Designing a nanobody against a bacterial GIY-YIG domain protein

The surface this nanobody covers is made of the edge of a β-strand, the helices beside it and the tail that ends the target's chain. It offers exposed backbone, some nonpolar side chains and charges of both signs. The target is a GIY-YIG domain-containing protein from bacteria, and the sequence used may be just one domain of it.

Target sequence: MAEQSWVVYLLKCGDNTLYCGVTNDLDRRLRQHNGEIKGGAKYTQARRPCELVYQEGCEDKSSAMKREYNLKQLSRIQKERLFERGA

Starting nanobody: QVQLQESGGGLVQAGGSLTLSCAVSGLDVEYHLMGWFRQAPGKEREFVAAIYALGTTTYYTDSVKGRFTISRDNAKNTVFLQMNSLKPEDTAVYYCAASKKGRVVRYSDEADYAYWGQGTQVTVSS

Predicted complex (target, then binder):
């Protein structure tokens, strides 16, 4: 069985806003956000479709939650520079 | 084009310290996952340390925790590895590496790093 790994991620939603979250099963979480299966978030439900634009792996849930908090404090411009195309 | 150039390697006695530098051109180190890997003679290359984009979130392999510190200077576009309390087991070629933006799955997996330096030799004598 493959070991689950926690990630922090950013979605770009249909209204061009960004959503930051954490999960240990990103594929399933994306399906929830976009309504393919139950369990999405109120924020993303109202703003579909939501596209994965950034992800990073974390050692454990605690690390992921701490990183999520830090990412949420960043400006929109700083977040966009994480996933804009280029080097 | 992206270039990474390591420096600061050399010969040092056990218990000593070294600082490795990785000068980067062609990308902004602030916005990429940056890592250090090492390869000892006869061994596969292994993860040493990583620092994520924006901020100071870092990870280390267990054998170097408490002794090594990864950092970066965004103004100089340079990544550092401070190595303290060096042991002969730390003898290796050390490589600096950088991810592409966006999709970074695992900080300890060299497959997630797209750009690599040539390496710098660190030798720790007894």
């Amino acid at each position: 069985m493959a070991e689950q790994s926690w990630v922090v991620y950013l979605l770009k939603c249909g209204d061009n806003t960004l959503y930051c979250g954490v999960t240990n099963d990103l594929d399933r979480r994306l399906r929830q956000h976009n309504g393919e299966i139950k369990g999405g978030a109120k924020y993303t439900q109202a703003r579909r479709p939501c596209e994965l634009v950034y992800q990073e792996g974390c050692e454990d849930k605690s690390s992921a939650m701490k990183r999520e908090y830090n990412l949420k404090q960043l400006s929109r411009i700083q977040k966009e520079r994480l996933f804009e195309r280029g080097a | 084009q992206v270039q990474l150039q390591e420096s600061g390697g050399g010969l040092v006695q056990a218990g000593g310290s070294l600082t490795l530098s990785c000068a980067v051109s062609g990308l902004d180190v602030e916005y990429h996952l940056m890592g250090w890997f090492r390869q000892a003679p006869g061994k596969e290359r292994e993860f040493v340390a990583a620092i994520y984009a924006l901020g100071t979130t870092t990870y280390y392999t267990d054998s170097v925790k408490g002794r090594f510190t990864i950092s970066r200077d965004n103004a100089k576009n340079t990544v550092f590895l401070q190595m303290n309390s060096l042991k002969p087991e730390d003898t290796a070629v050390y490589y600096c590496a950088a991810s592409k933006k966006g999709r970074v799955v695992r900080y300890s997996d060299e497959a997630d790093y797209a750009y690599w330096g040539q390496g710098t030799q660190v030798t720790v004598s007894s």

All structures here are computed, and every effect on binding comes from calculation rather than experiment. Residues are numbered sequentially along each chain, not by an antibody scheme. Substitutions are always in the binder, and each step is made on the best design so far and compared with it.

In the starting model, the binder's CDR3 loop pairs backbone to backbone with the target's strand at Gln55 and Gly57. CDR2 reaches target Arg67 and a patch formed by Leu74, Gln78 and Leu82, while CDR1 lies by target Arg81 and the tail.

What happens with Leu54Asn in CDR2 and Lys101Gln in CDR3? Predicted binding is reduced. Binder Leu54 rests on target Leu74, Gln78 and Leu82, and Lys101 hydrogen-bonds to the backbone of target Arg81, despite their like charges. The variant has no reliable docking position, so its contacts are unknown. A polar asparagine may suit the leucine patch poorly, but either substitution could be responsible.

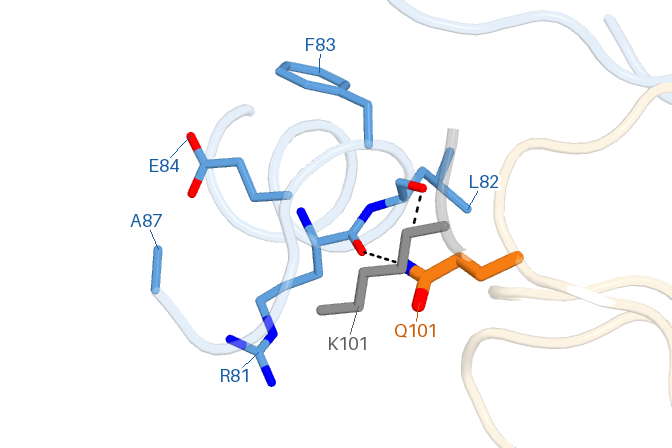
Lys101Gln near target Arg81, Leu82 and Phe83, with the old side chain gray, the new one orange and target residues blue. Here and below, any dashes link polar atoms that lie close in one sampled model; the description keeps to bonds found in a majority of the models.

How do Lys101Ile and Tyr107Leu, both in CDR3, fare? The pair is predicted to bind worse. Isoleucine lacks the amino group that lysine can offer to the backbone of target Arg81, and leucine replaces a ring that lies against target Cys58. The model cannot place this variant with confidence, leaving the cause open.

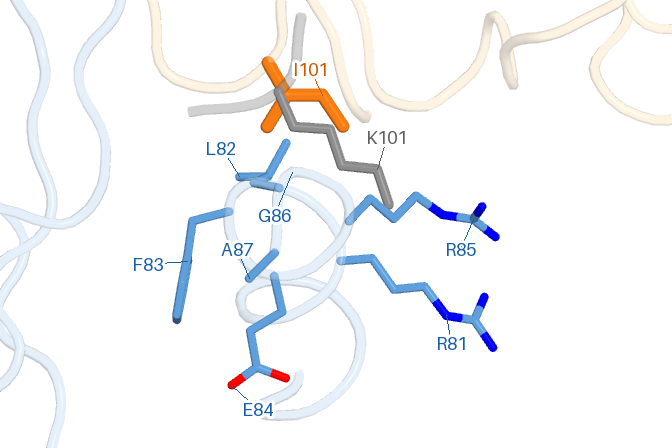
Lys101Ile beside target Arg81, Leu82, Phe83 and Arg85.

What about Asp28Gln in CDR1 with Tyr52Asn in CDR2? The result is a large predicted loss, with no dependable model of the complex. Binder Asp28 only grazes target Arg81, whereas Tyr52 lies against target Glu56 and hydrogen-bonds to the Gly57 backbone. Asparagine may be too short to do the same, and removing a negative charge near an arginine could also hurt.

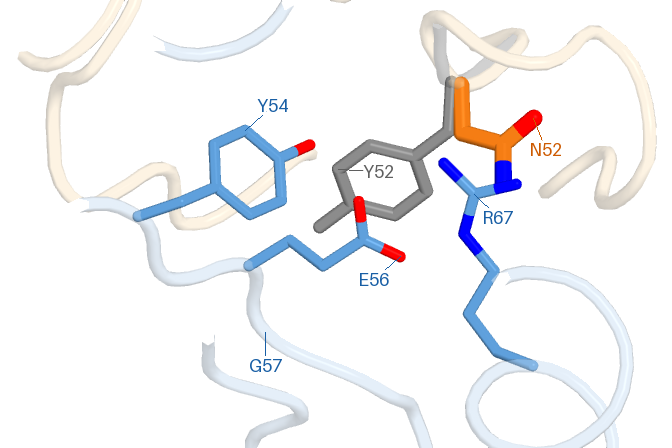
Tyr52Asn, overlaid on the earlier design's pose, with target Glu56, Gly57 and Arg67.

What do Leu27Ile and Tyr31Leu do in CDR1? This variant scores below the best design so far, and its placement is uncertain. Binder Leu27 hardly reaches target Ala87, but Tyr31 leans on target Arg81. An aromatic ring makes a good partner for arginine's flat end, so the tyrosine is the likelier loss, though it is not tested alone.

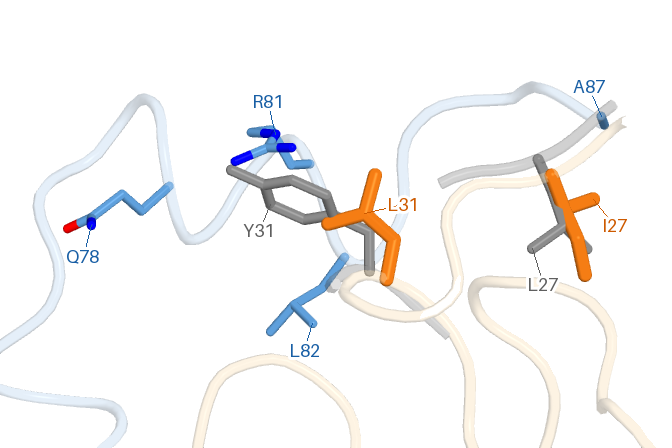
Tyr31Leu and Leu27Ile with target Gln78, Arg81, Leu82 and Ala87.

What follows from Leu54Arg and Lys101Tyr? Predicted binding is sharply reduced. No trustworthy pose emerges, but arginine would bring a positive charge to the target's Leu74 and Leu82, close to its Arg67, which looks like a poor match. The bulky tyrosine replacing lysine beside target Arg81 may contribute too.

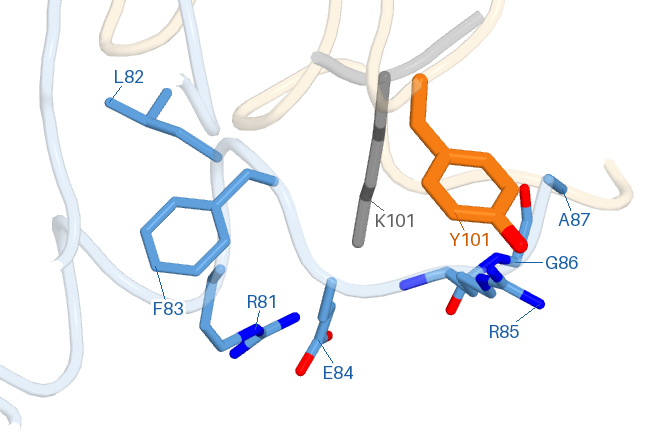
Lys101Tyr, overlaid on the earlier design's pose, near target Arg81, Leu82 and Arg85.

What is the effect of Gly26Tyr in CDR1 together with Tyr52Glu and Lys101Ser? Predicted binding is essentially unchanged. Binder Glu52 forms a salt bridge with target Arg67 but sits near the like-charged Glu56. Ser101 gives up lysine's hydrogen bond and its unfavorable closeness to target Arg81, touching Phe83 instead, and Tyr26 finds no lasting partner. Around target Glu59, binder Tyr107 gains a hydrogen bond while Tyr59 and Lys65 lose their contacts. Gains and losses seem to cancel, and the starting design stays.

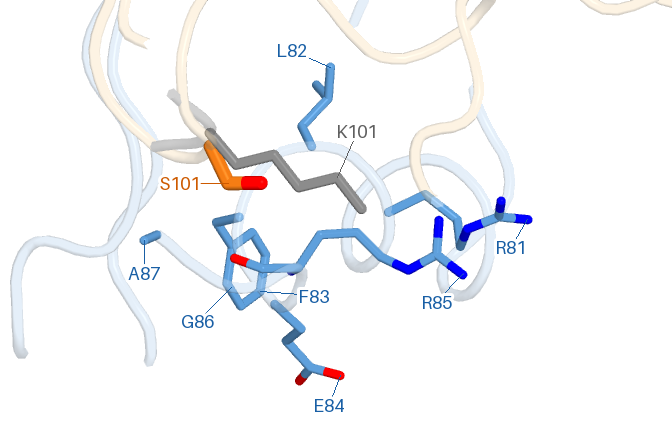
Lys101Ser with target Arg81, Leu82, Phe83 and Arg85.

How does Tyr52Glu do when paired with Gly102Phe in CDR3? The variant is predicted to bind worse and cannot be docked reliably. Binder Gly102 makes a backbone hydrogen bond with target Leu82, a close approach that may leave no room for a ring. Since Glu52 was tolerated in the previous step, albeit with different partners, suspicion falls on the phenylalanine.

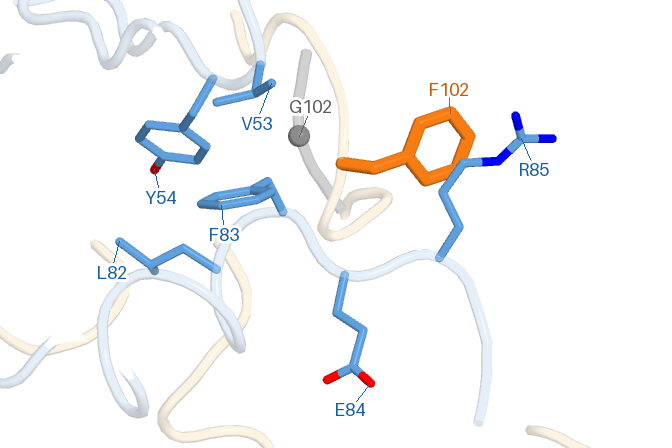
Gly102Phe among target Val53, Tyr54, Leu82 and Phe83.

And Leu54Gln with Gly102Tyr? These bring a predicted loss, again without a clear pose. Glutamine puts a polar group where leucine meets target Leu74 and Leu82, and tyrosine adds bulk where glycine meets the target's backbone. Both echo earlier losses, and their shares cannot be separated.

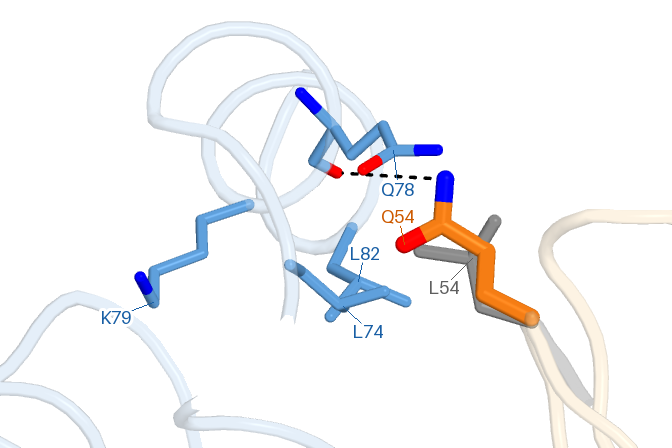
Leu54Gln facing target Leu74, Gln78, Lys79 and Leu82.

What comes of Leu54Ile with Arg103Tyr in CDR3? The design scores about level with the best so far and is not kept. Binder Ile54 preserves the backbone hydrogen bond to target Arg67 and the packing on Leu74 and Leu82, though not on Gln78, so a similar nonpolar side chain appears acceptable here. Tyr103 keeps arginine's contact with target Gln55, spreads onto Leu52 and Val53, and hydrogen-bonds to the Leu52 backbone. Lost contacts with target Cys58 and Ser63 may offset these additions.

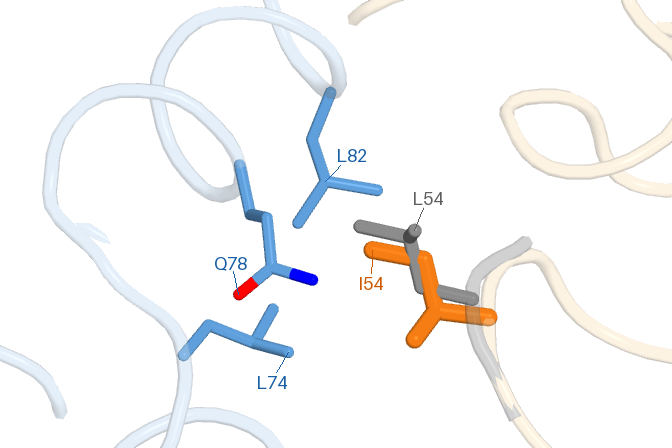
Leu54Ile against target Leu74, Gln78 and Leu82.

What happens when Tyr52Arg and Ala53Pro in CDR2 join Lys101Glu? Predicted binding is improved, and this becomes the best design so far. Binder Arg52 forms a salt bridge with target Glu56 and retains the hydrogen bond to Gly57, although it lies near the like-charged Arg67. Pro53 keeps the backbone bond to target Arg67 and may stiffen the loop. Glu101 leaves target Arg81, pairs with Arg85 and touches Phe83 and Glu84.

The whole binder shifts, bringing its Tyr31 onto target Leu82 and its Val105 onto Gln55, while giving up contacts that include the salt bridge from its Lys65 to target Glu59. Better charge matching is a plausible explanation for the gain, but no single substitution can claim it.

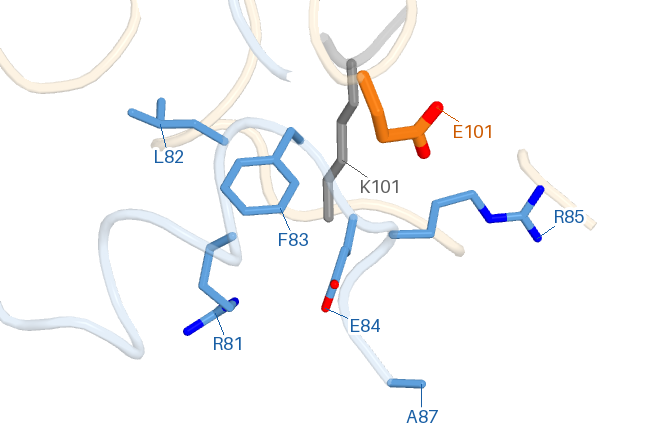
Lys101Glu with target Arg81, Phe83, Glu84 and Arg85.

What do Leu33Ala in CDR1 and Ala111Ser in CDR3 change? They give a predicted gain, and both are carried forward. Neither position touches the target consistently, before or after, and binder Arg52 even loses its packing on target Glu56 and its hydrogen bond to Gly57. The contacts do not explain this result, though an indirect effect on loop shape is possible.

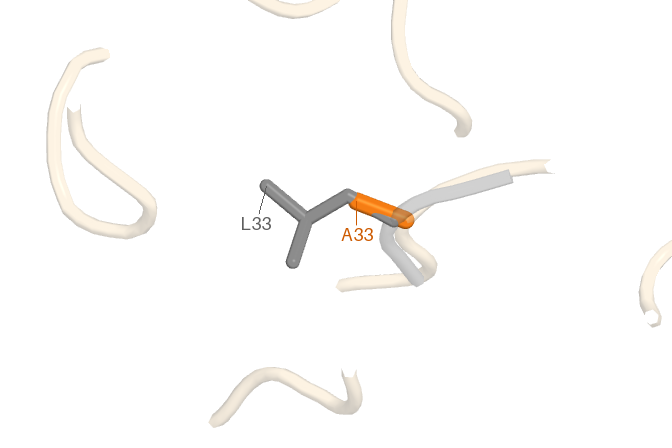
Leu33Ala, with no target residue close enough to be drawn.

How do Gly26Ala, Leu27Ile and Leu54Met fare together? The trio scores below the best design so far. Binder position 26 still brushes target Arg85, position 27 still rests on it, and Met54 keeps leucine's contacts with target Arg67, Leu74 and Leu82. With the same contacts throughout, the cause is unclear. Methionine's flexibility or altered backbone preferences in CDR1 might play a part.

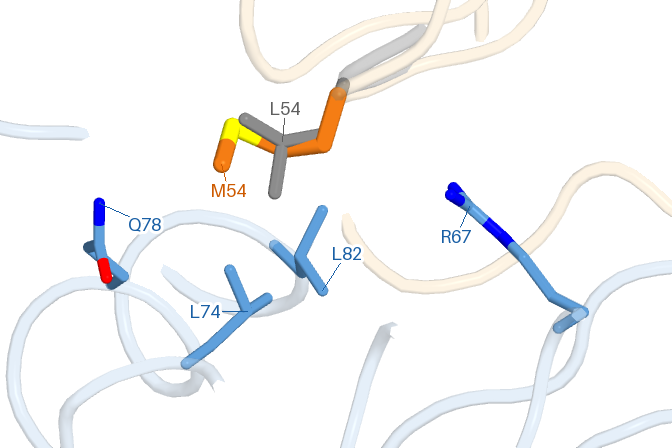
Leu54Met with target Arg67, Leu74, Gln78 and Leu82.

What about Gly26Asp and His32Tyr in CDR1? This design is predicted to bind better and takes over as the best so far. Binder Asp26 only skims target Arg85, as glycine did, and Tyr32 now just reaches that arginine, where histidine had no steady partner. A negative charge and an aromatic ring both suit an arginine's surroundings, but such light contacts make this a tentative explanation.

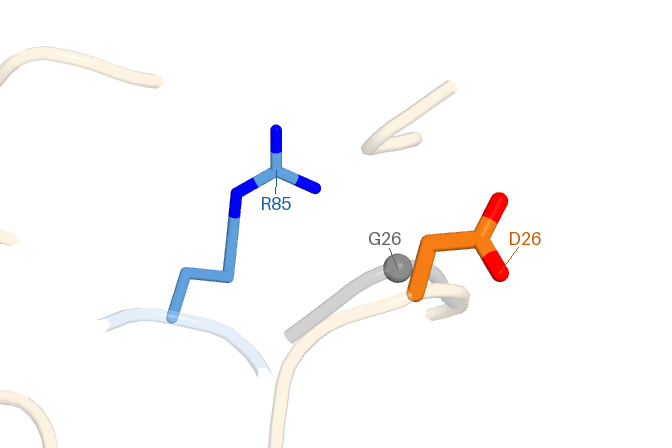
Gly26Asp near target Arg85.

What is the effect of Val104Leu and Val105Thr in CDR3? Predicted binding is reduced. Binder Leu104 retains valine's backbone hydrogen bonds to target Gln55 and Gly57 and its packing on Glu56. Thr105, however, only glances off target Gln55, where valine sat firmly, and a new contact between binder Pro53 and target Leu82 does not make up the difference. The looser packing may matter, as may leucine's weaker preference for a strand conformation.

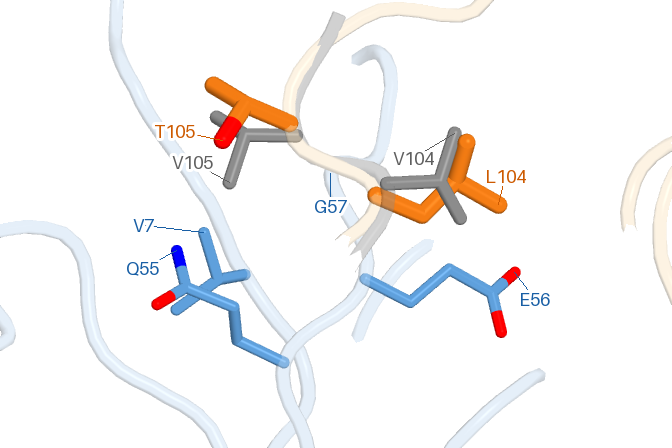
Val104Leu and Val105Thr along target Gln55, Glu56 and Gly57.

What results from Pro53Glu and Leu54Pro? The predicted loss is large, and no convincing complex is found. Both binder positions hydrogen-bond to target Arg67 through their backbone. Moving the proline along by one residue could distort that arrangement, and it also removes the leucine that covers target Leu74 and Leu82.

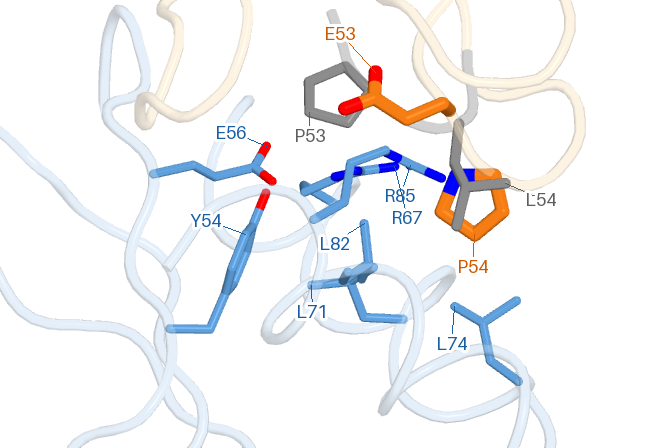
Leu54Pro and Pro53Glu near target Glu56, Arg67, Leu74 and Leu82.

How does Tyr31His do alongside Arg106Tyr in CDR3? The variant scores far below the best design so far, with its docking unresolved. Binder Tyr31 now spans target Gln78, Arg81 and Leu82, whereas Arg106 makes only faint contact with target Glu3. The smaller, more polar histidine may cover its patch poorly, although losing arginine's attraction to Glu3 could count as well.

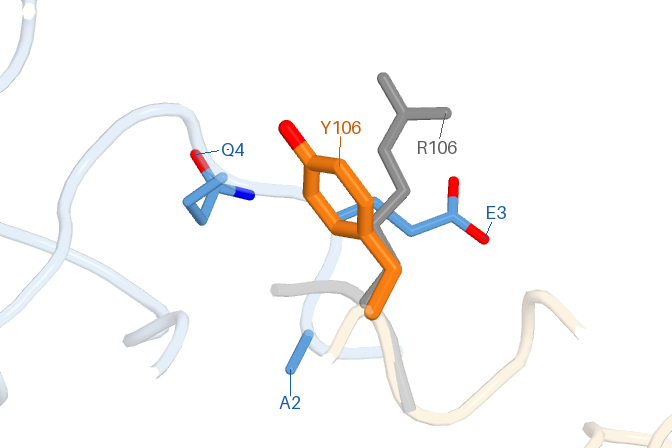
Arg106Tyr, overlaid on the earlier design's pose, beside target Ala2, Glu3 and Gln4.

What happens with Tyr31Glu and Arg103Leu? The pair is predicted to bind much worse, and the model settles on no firm position for it. Glutamate could in principle pair with target Arg81, but it lacks a ring to cover Gln78 and Leu82. Leucine also replaces the arginine lying along target Gln55, so the loss cannot be assigned to position 31 alone.

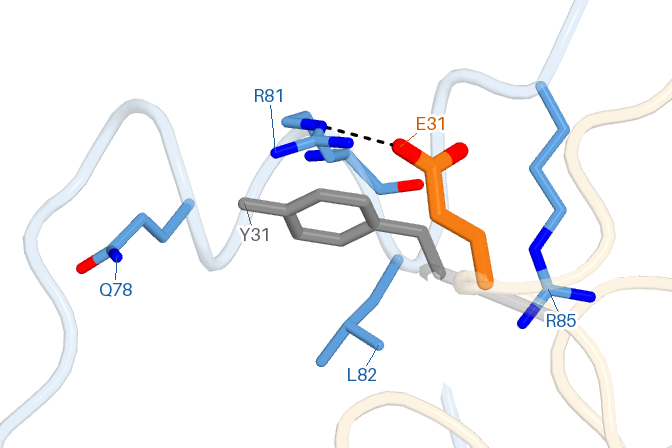
Tyr31Glu with target Gln78, Arg81, Leu82 and Arg85.

The best design overall carries Gly26Asp, His32Tyr, Leu33Ala, Tyr52Arg, Ala53Pro, Lys101Glu and Ala111Ser. It is predicted to bind far better than the starting nanobody, and its interface is modelled with confidence.

Final nanobody: QVQLQESGGGLVQAGGSLTLSCAVSDLDVEYYAMGWFRQAPGKEREFVAAIRPLGTTTYYTDSVKGRFTISRDNAKNTVFLQMNSLKPEDTAVYYCAASKEGRVVRYSDESDYAYWGQGTQVTVSS

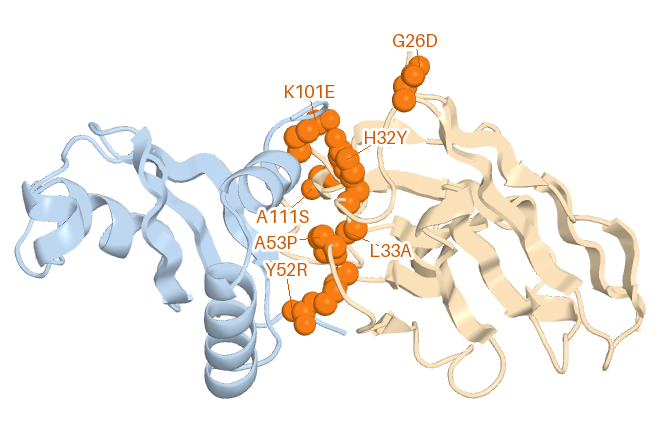
The whole final complex, with the target pale blue, the binder pale orange and side chains that differ from the start as orange spheres.

What, then, does this target want from a binder? The predictions favor a CDR3 that pairs with the target's strand, with Gly102 bonded through its backbone to target Gln55 and Leu82, Val104 likewise to Gln55 and Gly57, and Val105 packed on Gln55. Binder position 103 accommodates arginine or tyrosine, and Tyr107 hydrogen-bonds to target Glu56. On the helical side, they favor leucine or isoleucine at binder position 54 against target Leu74 and Leu82, a CDR2 backbone at 53 and 54 that can bond to target Arg67, and binder Tyr31 across target Gln78, Arg81 and Leu82. They also favor complementary charges, with binder Arg52 facing target Glu56 and binder Glu101 facing target Arg85, an arginine that Asp26 and Tyr32 lightly flank.

The predictions argue against polar, charged or proline side chains at binder position 54, aromatic rings at 102, and replacing Tyr31 or the two CDR3 valines. Because every step combines substitutions, these are patterns across variants, and none is established for a single residue alone.